Biochemist: The target is excinuclease ABC subunit A from Alteromonadales, possibly a single domain of it.

Target sequence: MKCKLALAFMLTLLFATPAQAREDILTLPLDELLASEDAKQSLLDVPMFFAGQAHPTIKASKEVTTSRKTNAFNKSDEEACRWVMLSALKVLQDAAQNGGYDAVVNIKSNYDHNEFASSTEYQCGAGTFIAGAALKADLVRFED

Starting minibinder: EEYLYDDGFASDDAQELMDGMIDSGMSEEEAIRQLYEEARRIFRDDDNFVLAFEYNGREVRIVIIDDQ

Here is the predicted structure of the unmutated complex.
Amino acid sequence: MKCKLALAFMLTLLFATPAQAREDILTLPLDELLASEDAKQSLLDVPMFFAGQAHPTIKASKEVTTSRKTNAFNKSDEEACRWVMLSALKVLQDAAQNGGYDAVVNIKSNYDHNEFASSTEYQCGAGTFIAGAALKADLVRFED
Amino acid sequence: EEYLYDDGFASDDAQELMDGMIDSGMSEEEAIRQLYEEARRIFRDDDNFVLAFEYNGREVRIVIIDDQ
């Protein structure tokens, strides 16, 4: 007598594909992103400190991650990356605001669980159809 | 460590994407397959990546499951 239910749901298909996701990773300037009109319209008034940037002394913190995707079809890589990165940053800012935190600090890219810590650049995965940003950061409350 | 919110595409983004791929000459099945291949290439390191959206009133789910 065969087990009808357990066999079908216990099988997990695992895909190990070498190195393809990283060939589409772009590294783009943060200063251009943050100065853009899209940033002015999209981002909240929650302070952000990228990895390596100085910030006030932290009293309490919570480490968070996020991942966002957007349509990249018929868009330049830079345009799609700008939108998806702003979307990901806003998720961090929303969480800080909703949780009663003062800021988002130590912001870094986190594609494939590979941290890219930079105070001047961010990473975006851009393909023909989909663009994505993955971030890791700390929601923090400052002393005083 | 807390994972904050991943909702896939907004409905309008997904409609525009799929319409553009089909207008370029793909069948709906081919468009979904291309999105799967690209998601696998770009978002490989998400343990159980799911991209879910609505297209013409139907749910499309593209699932990447670790293969090792």
């Amino acid at each position: 007598m065969k087990c009808k239910l357990a066999l079908a749901f216990m099988l997990t298909l695992l895909f190990a594909t070498p190195a393809q996701a990283r060939e589409d990773i772009l590294t783009l300037p943060l200063d251009e992103l943050l100065a853009s009109e899209d940033a002015k319209q999209s981002l909240l008034d929650v302070p952000m400190f990228f990895a390596g940037q100085a910030h006030p002394t932290i009293k309490a913190s919570k480490e968070v991650t996020t991942s966002r995707k957007t349509n990249a079809f018929n868009k330049s890589d830079e345009e799609a990356c700008r939108w998806v990165m702003l979307s990901a940053l806003k998720v961090l800012q929303d969480a800080a605001q909703n949780g009663g935190y003062d800021a988002v600090v130590n912001i870094k890219s986190n594609y494939d669980h590979n941290e890219f810590a930079s105070s001047t650049e961010y990473q975006c995965g851009a393909g023909t159809f989909i663009a994505g940003a993955a971030l890791k950061a700390d929601l923090v409350r400052f002393e005083d | 460590e807390e994972y904050l919110y991943d909702d896939g595409f907004a409905s309008d983004d997904a409609q525009e994407l799929m319409d553009g791929m089909i207008d370029s000459g793909m069948s709906e099945e081919e468009a979904i397959r291309q999105l799967y291949e690209e998601a696998r290439r770009i978002f490989r390191d998400d343990d159980n990546f799911v991209l879910a959206f609505e297209y013409n009133g139907r749910e499309v789910r593209i699932v990447i499951i670790d293969d090792q």

Structural biologist: All the structures and outcomes we discuss are computed predictions, plausible but unverified by measurement.

Biochemist: What does Q34L+I42M do to the starting design?

Structural biologist: Predicted binding is much stronger, and this variant becomes the template. Both substitutions lie in the binder's second helix. Leu34 keeps glutamine's contact with target Phe129 but offers the ring a nonpolar surface. Ile42 only grazed the target, whereas the longer, flexible Met42 settles against its Ala126, Gly127 and Ile130. The pose shifts, and binder Gly8 gains backbone pairing with target Lys69 while binder Glu2 loses its own. Better hydrophobic packing probably helps, though neither substitution is isolated.

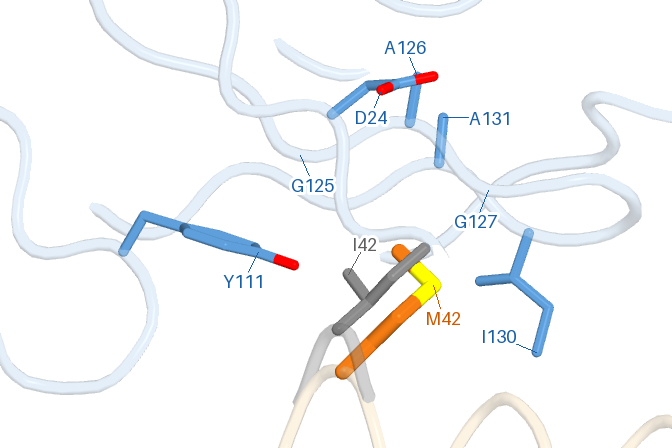
I42M, with the old side chain gray, the new one orange and target residues, including Ala126, Gly127 and Ile130, blue. Here and below, any dashes link polar atoms that lie close in one sampled model; the description keeps to bonds found in a majority of the models.

Biochemist: How does M42I+D45R compare with that template?

Structural biologist: It ranks far worse. Ile42 touches target Glu23 and Ile130 but misses Ala126 and Gly127. In the binder's following loop, Arg45 gives up aspartate's contacts with target Asp112 and His113. Those losses may outweigh removing a negative charge beside Asp112.

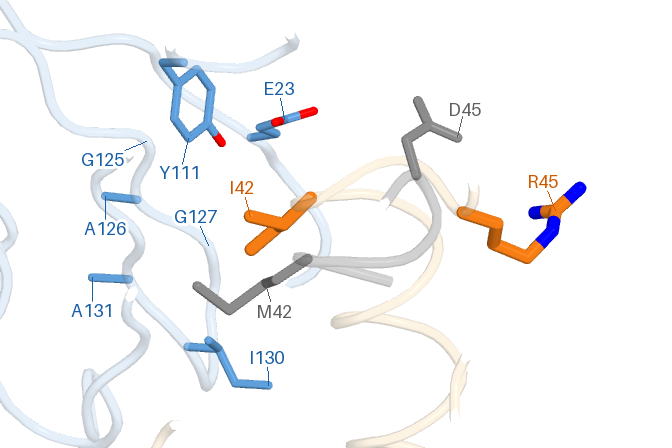
M42I+D45R, with target Glu23, Tyr111, Ala126 and Ile130.

Biochemist: What about D13N+M21F+R41L+M42A?

Structural biologist: Predicted binding is much weaker, and the binder cannot be placed reliably. In the template's first helix, Asp13 hydrogen-bonds to target Thr70 and Trp83, and Met21 lies against target Phe73 and Phe129. Asparagine and a rigid ring could disturb those fits, while alanine removes most of Met42's packing surface.

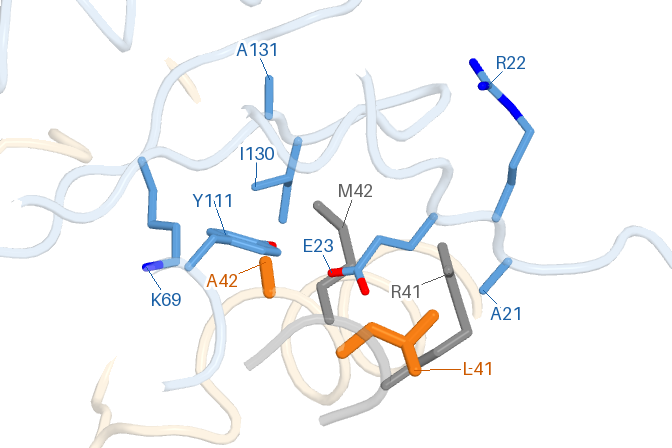
M42A+R41L, with target Ala21, Tyr111 and Ile130.

Biochemist: And L4Y+M21Q+L35G+E38L?

Structural biologist: This ranks far worse, with no dependable pose. The template's Glu38, in the second helix, hydrogen-bonds to the backbone of target Thr128, Phe129 and Ile130, which a leucine side chain cannot do. Glycine also removes Leu35's packing against that patch and may loosen the helix.

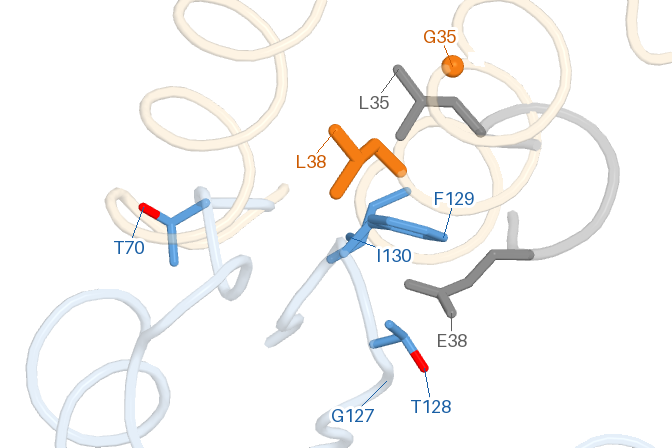
E38L+L35G laid onto the template's pose, beside target Thr128, Phe129 and Ile130.

Biochemist: What happens with D6Q+F9Q+M42K+D45Y?

Structural biologist: Predicted binding weakens sharply, leaving the placement uncertain. Binder Asp6 normally forms a salt bridge with target Arg68, while binder Phe9 and Met42 both touch target Ile130. Losing the charge pair and bringing polar groups to that hydrophobic side chain are plausible costs.

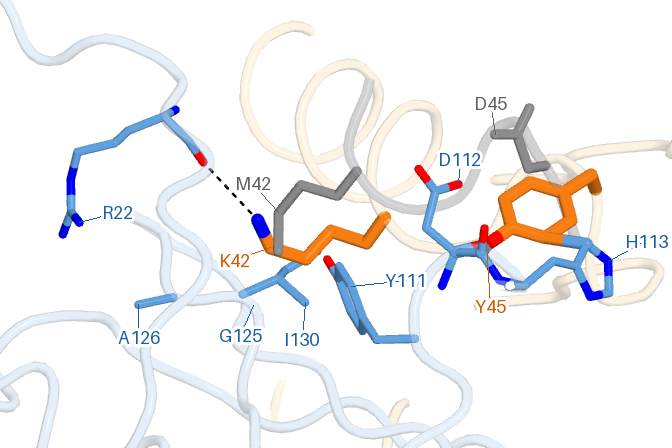
M42K+D45Y, with target Asp112, His113, Ala126 and Ile130.

Biochemist: How does D13S+L17M+E38N+D46A fare?

Structural biologist: It ranks far below the template and has no trustworthy pose. Serine and asparagine remain polar, but they are shorter than binder Asp13 and Glu38, respectively, and uncharged. The original hydrogen bonds may need both reach and charge, although the accompanying substitutions could also matter.

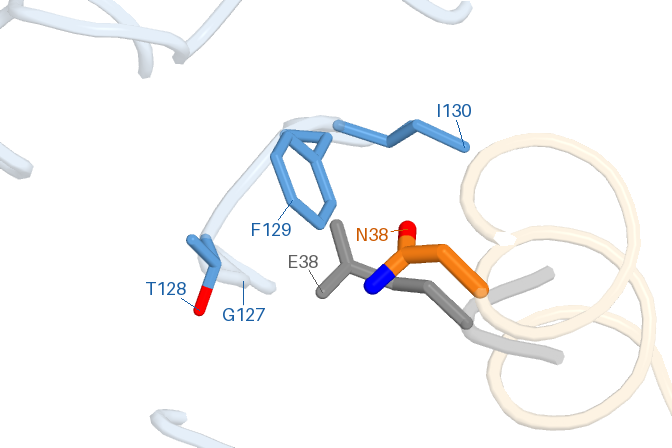
E38N superimposed on the template's pose, with target Gly127 through Ile130.

Biochemist: What comes of E2Y+E16K+F49D+L51D?

Structural biologist: Much weaker predicted binding. Near the binder's N-terminus, Tyr2 trades glutamate's salt bridge with target Lys136 for contact with Lys62. Binder Phe49, in a loop, and Leu51, in the first strand, both rested against target Lys69. Neither aspartate keeps that contact, suggesting that opposite charge there cannot replace packing along the lysine.

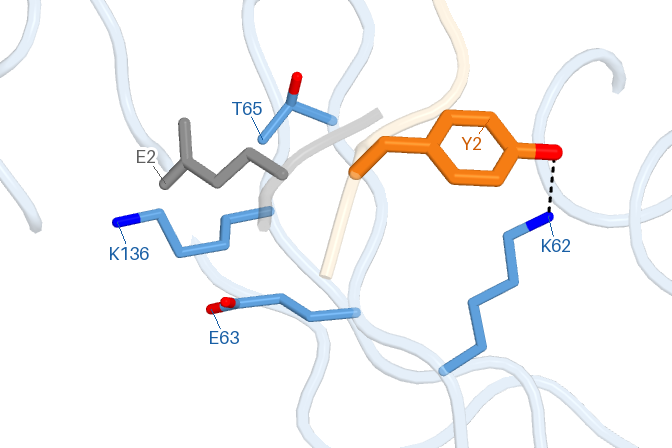
E2Y, with target Lys62, Glu63, Thr65 and Lys136.

Biochemist: And M26V+M42V?

Structural biologist: The variant ranks far worse. Between the binder's helices, Val26 loses methionine's contact with target Phe129, while Val42 only brushes target Tyr111 and Ile130. The pose moves, and binder Gly8 loses its backbone pairing. Short, branched valine seems unable to span the gaps that methionine fills.

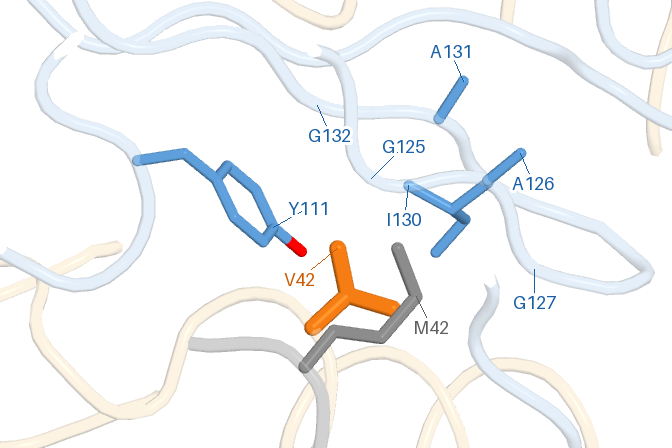
M42V, with target Tyr111, Ala126, Gly127 and Ile130.

Biochemist: Where does E2I+L17Y+E38D+R41I land?

Structural biologist: It ranks far worse, without a reliable pose to interpret. Asp38 keeps the charge but may fall short of the target backbone. Tyrosine might also crowd the spot where binder Leu17 meets target Asn71 and Phe129.

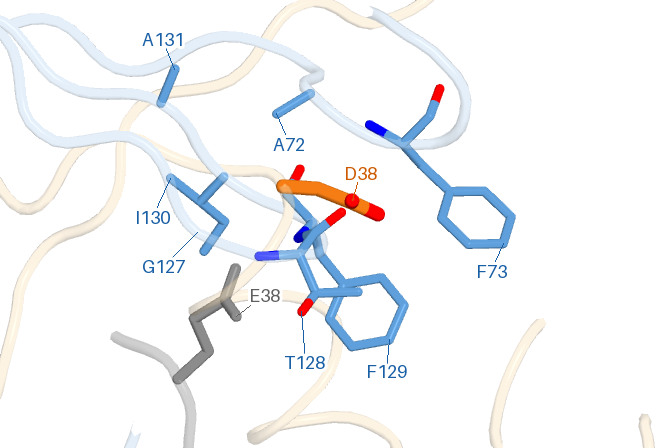
E38D placed on the template's pose, near target Thr128, Phe129 and Ile130.

Biochemist: What does D7T+A10Q+D13F+L17H do?

Structural biologist: Predicted binding is far weaker, and no convincing placement emerges. Binder Asp7 and Ala10 hardly touch the target in the template, so I suspect the first helix. There, Phe13 cannot make aspartate's hydrogen bonds, and His17 is more polar than the leucine beside target Phe129.

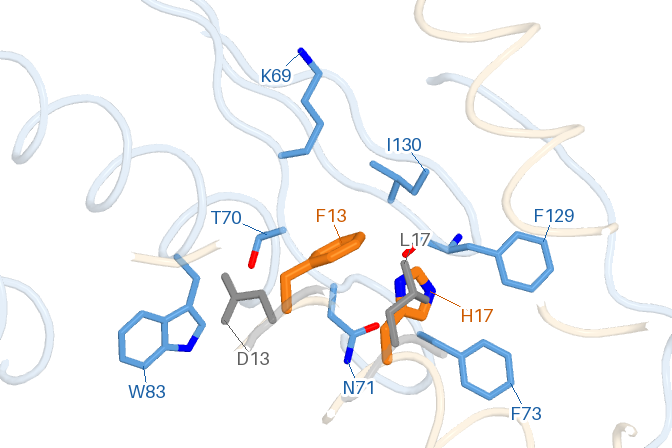
L17H+D13F, with target Thr70, Asn71, Trp83 and Phe129.

Biochemist: How about F9L+D13E+L17P+D45Q?

Structural biologist: It ranks much worse. In the binder's opening loop, Leu9 retains target Lys69 but loses Thr70 and Ile130. Glu13 loses aspartate's hydrogen bonds, and Pro17 leaves target Phe129 and probably distorts its own helix. Gln45 preserves the contacts with target Asp112 and His113, making it a less likely cause.

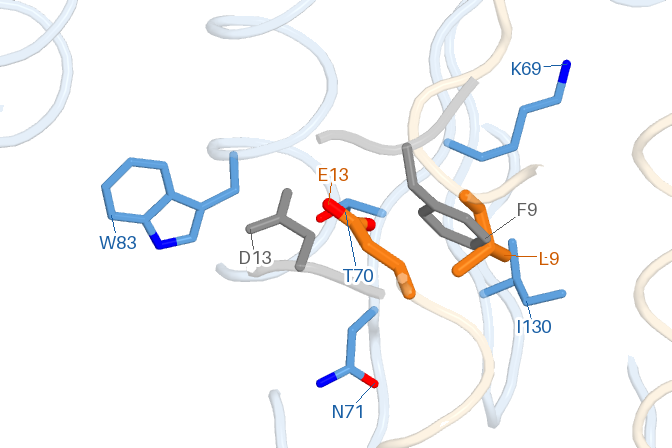
F9L+D13E, with target Lys69, Thr70, Trp83 and Ile130.

Biochemist: And E2L+M26S+D46L+L51Y?

Structural biologist: Binding is predicted to be much weaker. Leu2 gives up the salt bridge to target Lys136 for little contact in return, and the small, polar Ser26 no longer reaches target Phe129. Binder Leu46 and Tyr51 still meet target His113 and Lys69, respectively, so the cost may lie at positions 2 and 26.

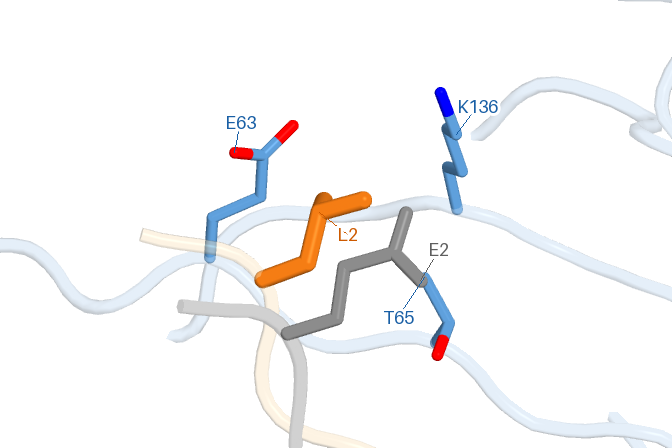
E2L, with target Glu63, Thr65 and Lys136.

Biochemist: What happens with E2I+R44K+D45N+F49D?

Structural biologist: Predicted binding is stronger, and all four substitutions enter the template. Ile2 lies along target Glu63, Val64 and Thr65, removing a like-charge pairing with Glu63 at the price of the Lys136 salt bridge. Neutral Asn45 hydrogen-bonds to target Asp112, which aspartate probably repelled. Binder Lys44 and Asp49 make no lasting contact, but binder Asp46 gains a salt bridge with target Lys69.

Relieved repulsion is a reasonable explanation, though no substitution can take sole credit. E2I and F49D each appeared in a variant that ranked far worse, so their companions matter.

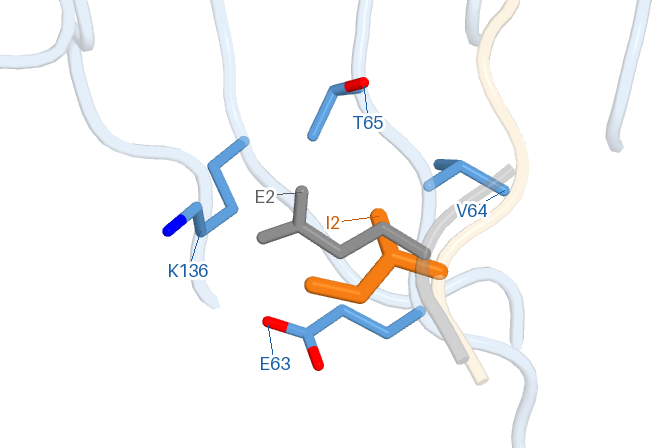
E2I, with target Glu63, Val64, Thr65 and Lys136.

Biochemist: How does F9L+D13E fare on this template?

Structural biologist: It ranks worse. Leu9 touches target Lys69 and Thr70 but again misses Ile130. Glu13 keeps a hydrogen bond to target Thr70 while losing Trp83. With no proline involved this time, the result suggests that phenylalanine's size, aspartate's shorter reach, or both suit this site.

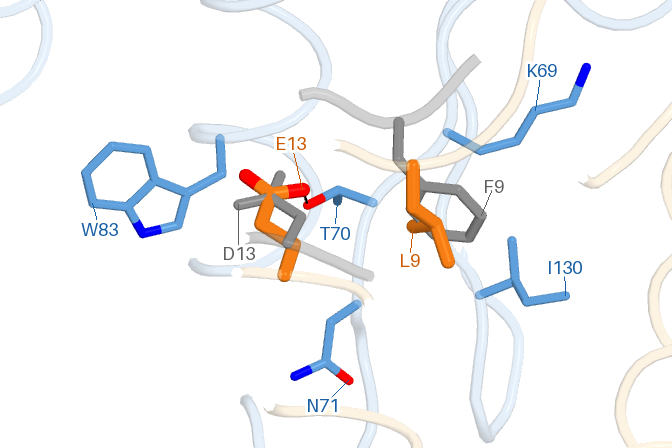
F9L+D13E, beside target Thr70, Asn71, Trp83 and Ile130.

Biochemist: What about I2E+L35I+L51A+V63I?

Structural biologist: Predicted binding is weaker. Glu2 loses isoleucine's packing along the target strand, Ile35 keeps target Ile130 but loses Phe129, and Ala51 falls short of target Lys69. Any of these could contribute. Binder position 63, in the second strand, has no stable target contact before or after.

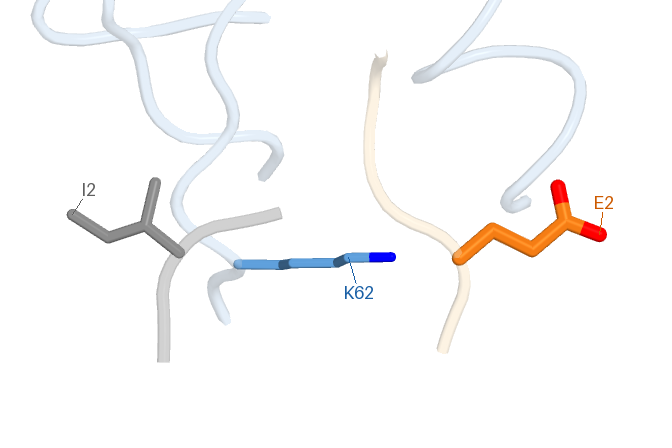
I2E near target Lys62, with the old binder laid onto the new pose.

Biochemist: And Y3K+F43M?

Structural biologist: That variant ranks worse. Binder Tyr3 leaned on target Lys62 and paired with the backbone of Glu63 and Thr65. Lys3 scarcely reaches Thr65, perhaps repelled by Lys62. After the second helix, binder Phe43 touched target Lys69, Tyr111, Ile130 and Gly132, but methionine keeps only Lys69. Neighbouring binder Met42 also slips off target Ala126 and Gly127, so the ring may help hold it in place.

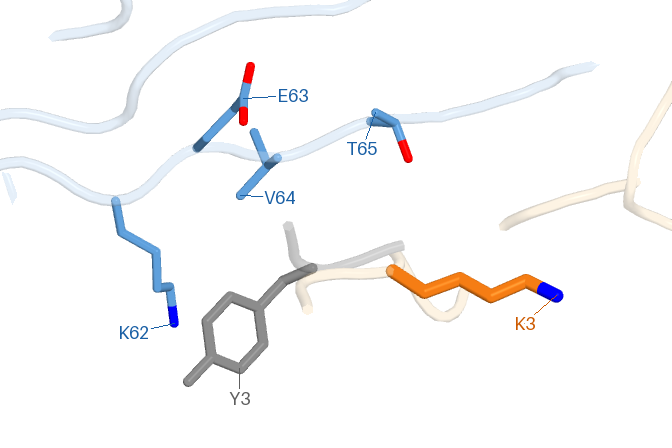
Y3K, with target Lys62 through Thr65.

Biochemist: Which design is best overall?

Structural biologist: The template carrying E2I+Q34L+I42M+R44K+D45N+F49D. It ranks far better than the start, and its interface is confidently predicted.

Final sequence: EIYLYDDGFASDDAQELMDGMIDSGMSEEEAIRLLYEEARRMFKNDDNDVLAFEYNGREVRIVIIDDQ

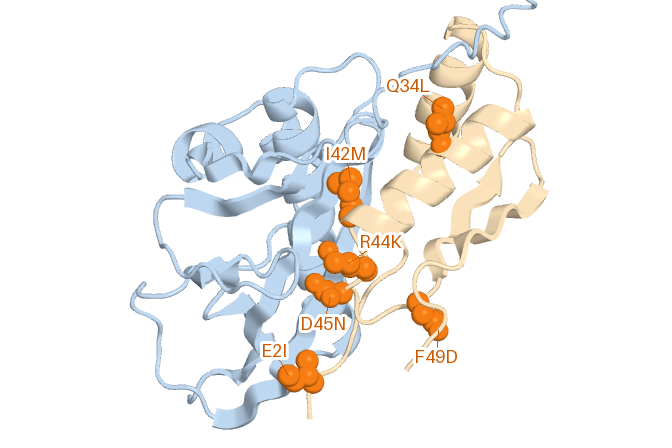
The final complex, with the target pale blue, the binder pale orange and side chains that differ from the start as orange spheres.

Biochemist: What does this target want from a binder?

Structural biologist: The predictions favor hydrophobic cover around target Phe129 and Ile130, supplied by binder Phe9, Leu17, Met21, Met26, Leu34, Leu35, Met42 and Phe43. Shape appears to matter, with long, flexible side chains at 26 and 42 and aromatic rings at 9 and 43.

They also favor polar anchors of matching length: binder Glu38 for the backbone of target Thr128 through Ile130, and binder Asp13 for target Thr70 and Trp83. The binder's opening loop pairs with the target strand from Glu63 to Lys69. Uncharged Ile2 and Asn45 seem to suit the target's acidic Glu63 and Asp112, while binder Asp46 and Leu51 meet target Lys69 with charge and packing.

Because the substitutions came in groups, these preferences are inferences. They argue against shortening the hydrophobic side chains or making them polar, resizing or neutralizing the acidic anchors, and putting glycine or proline into the contacting helices.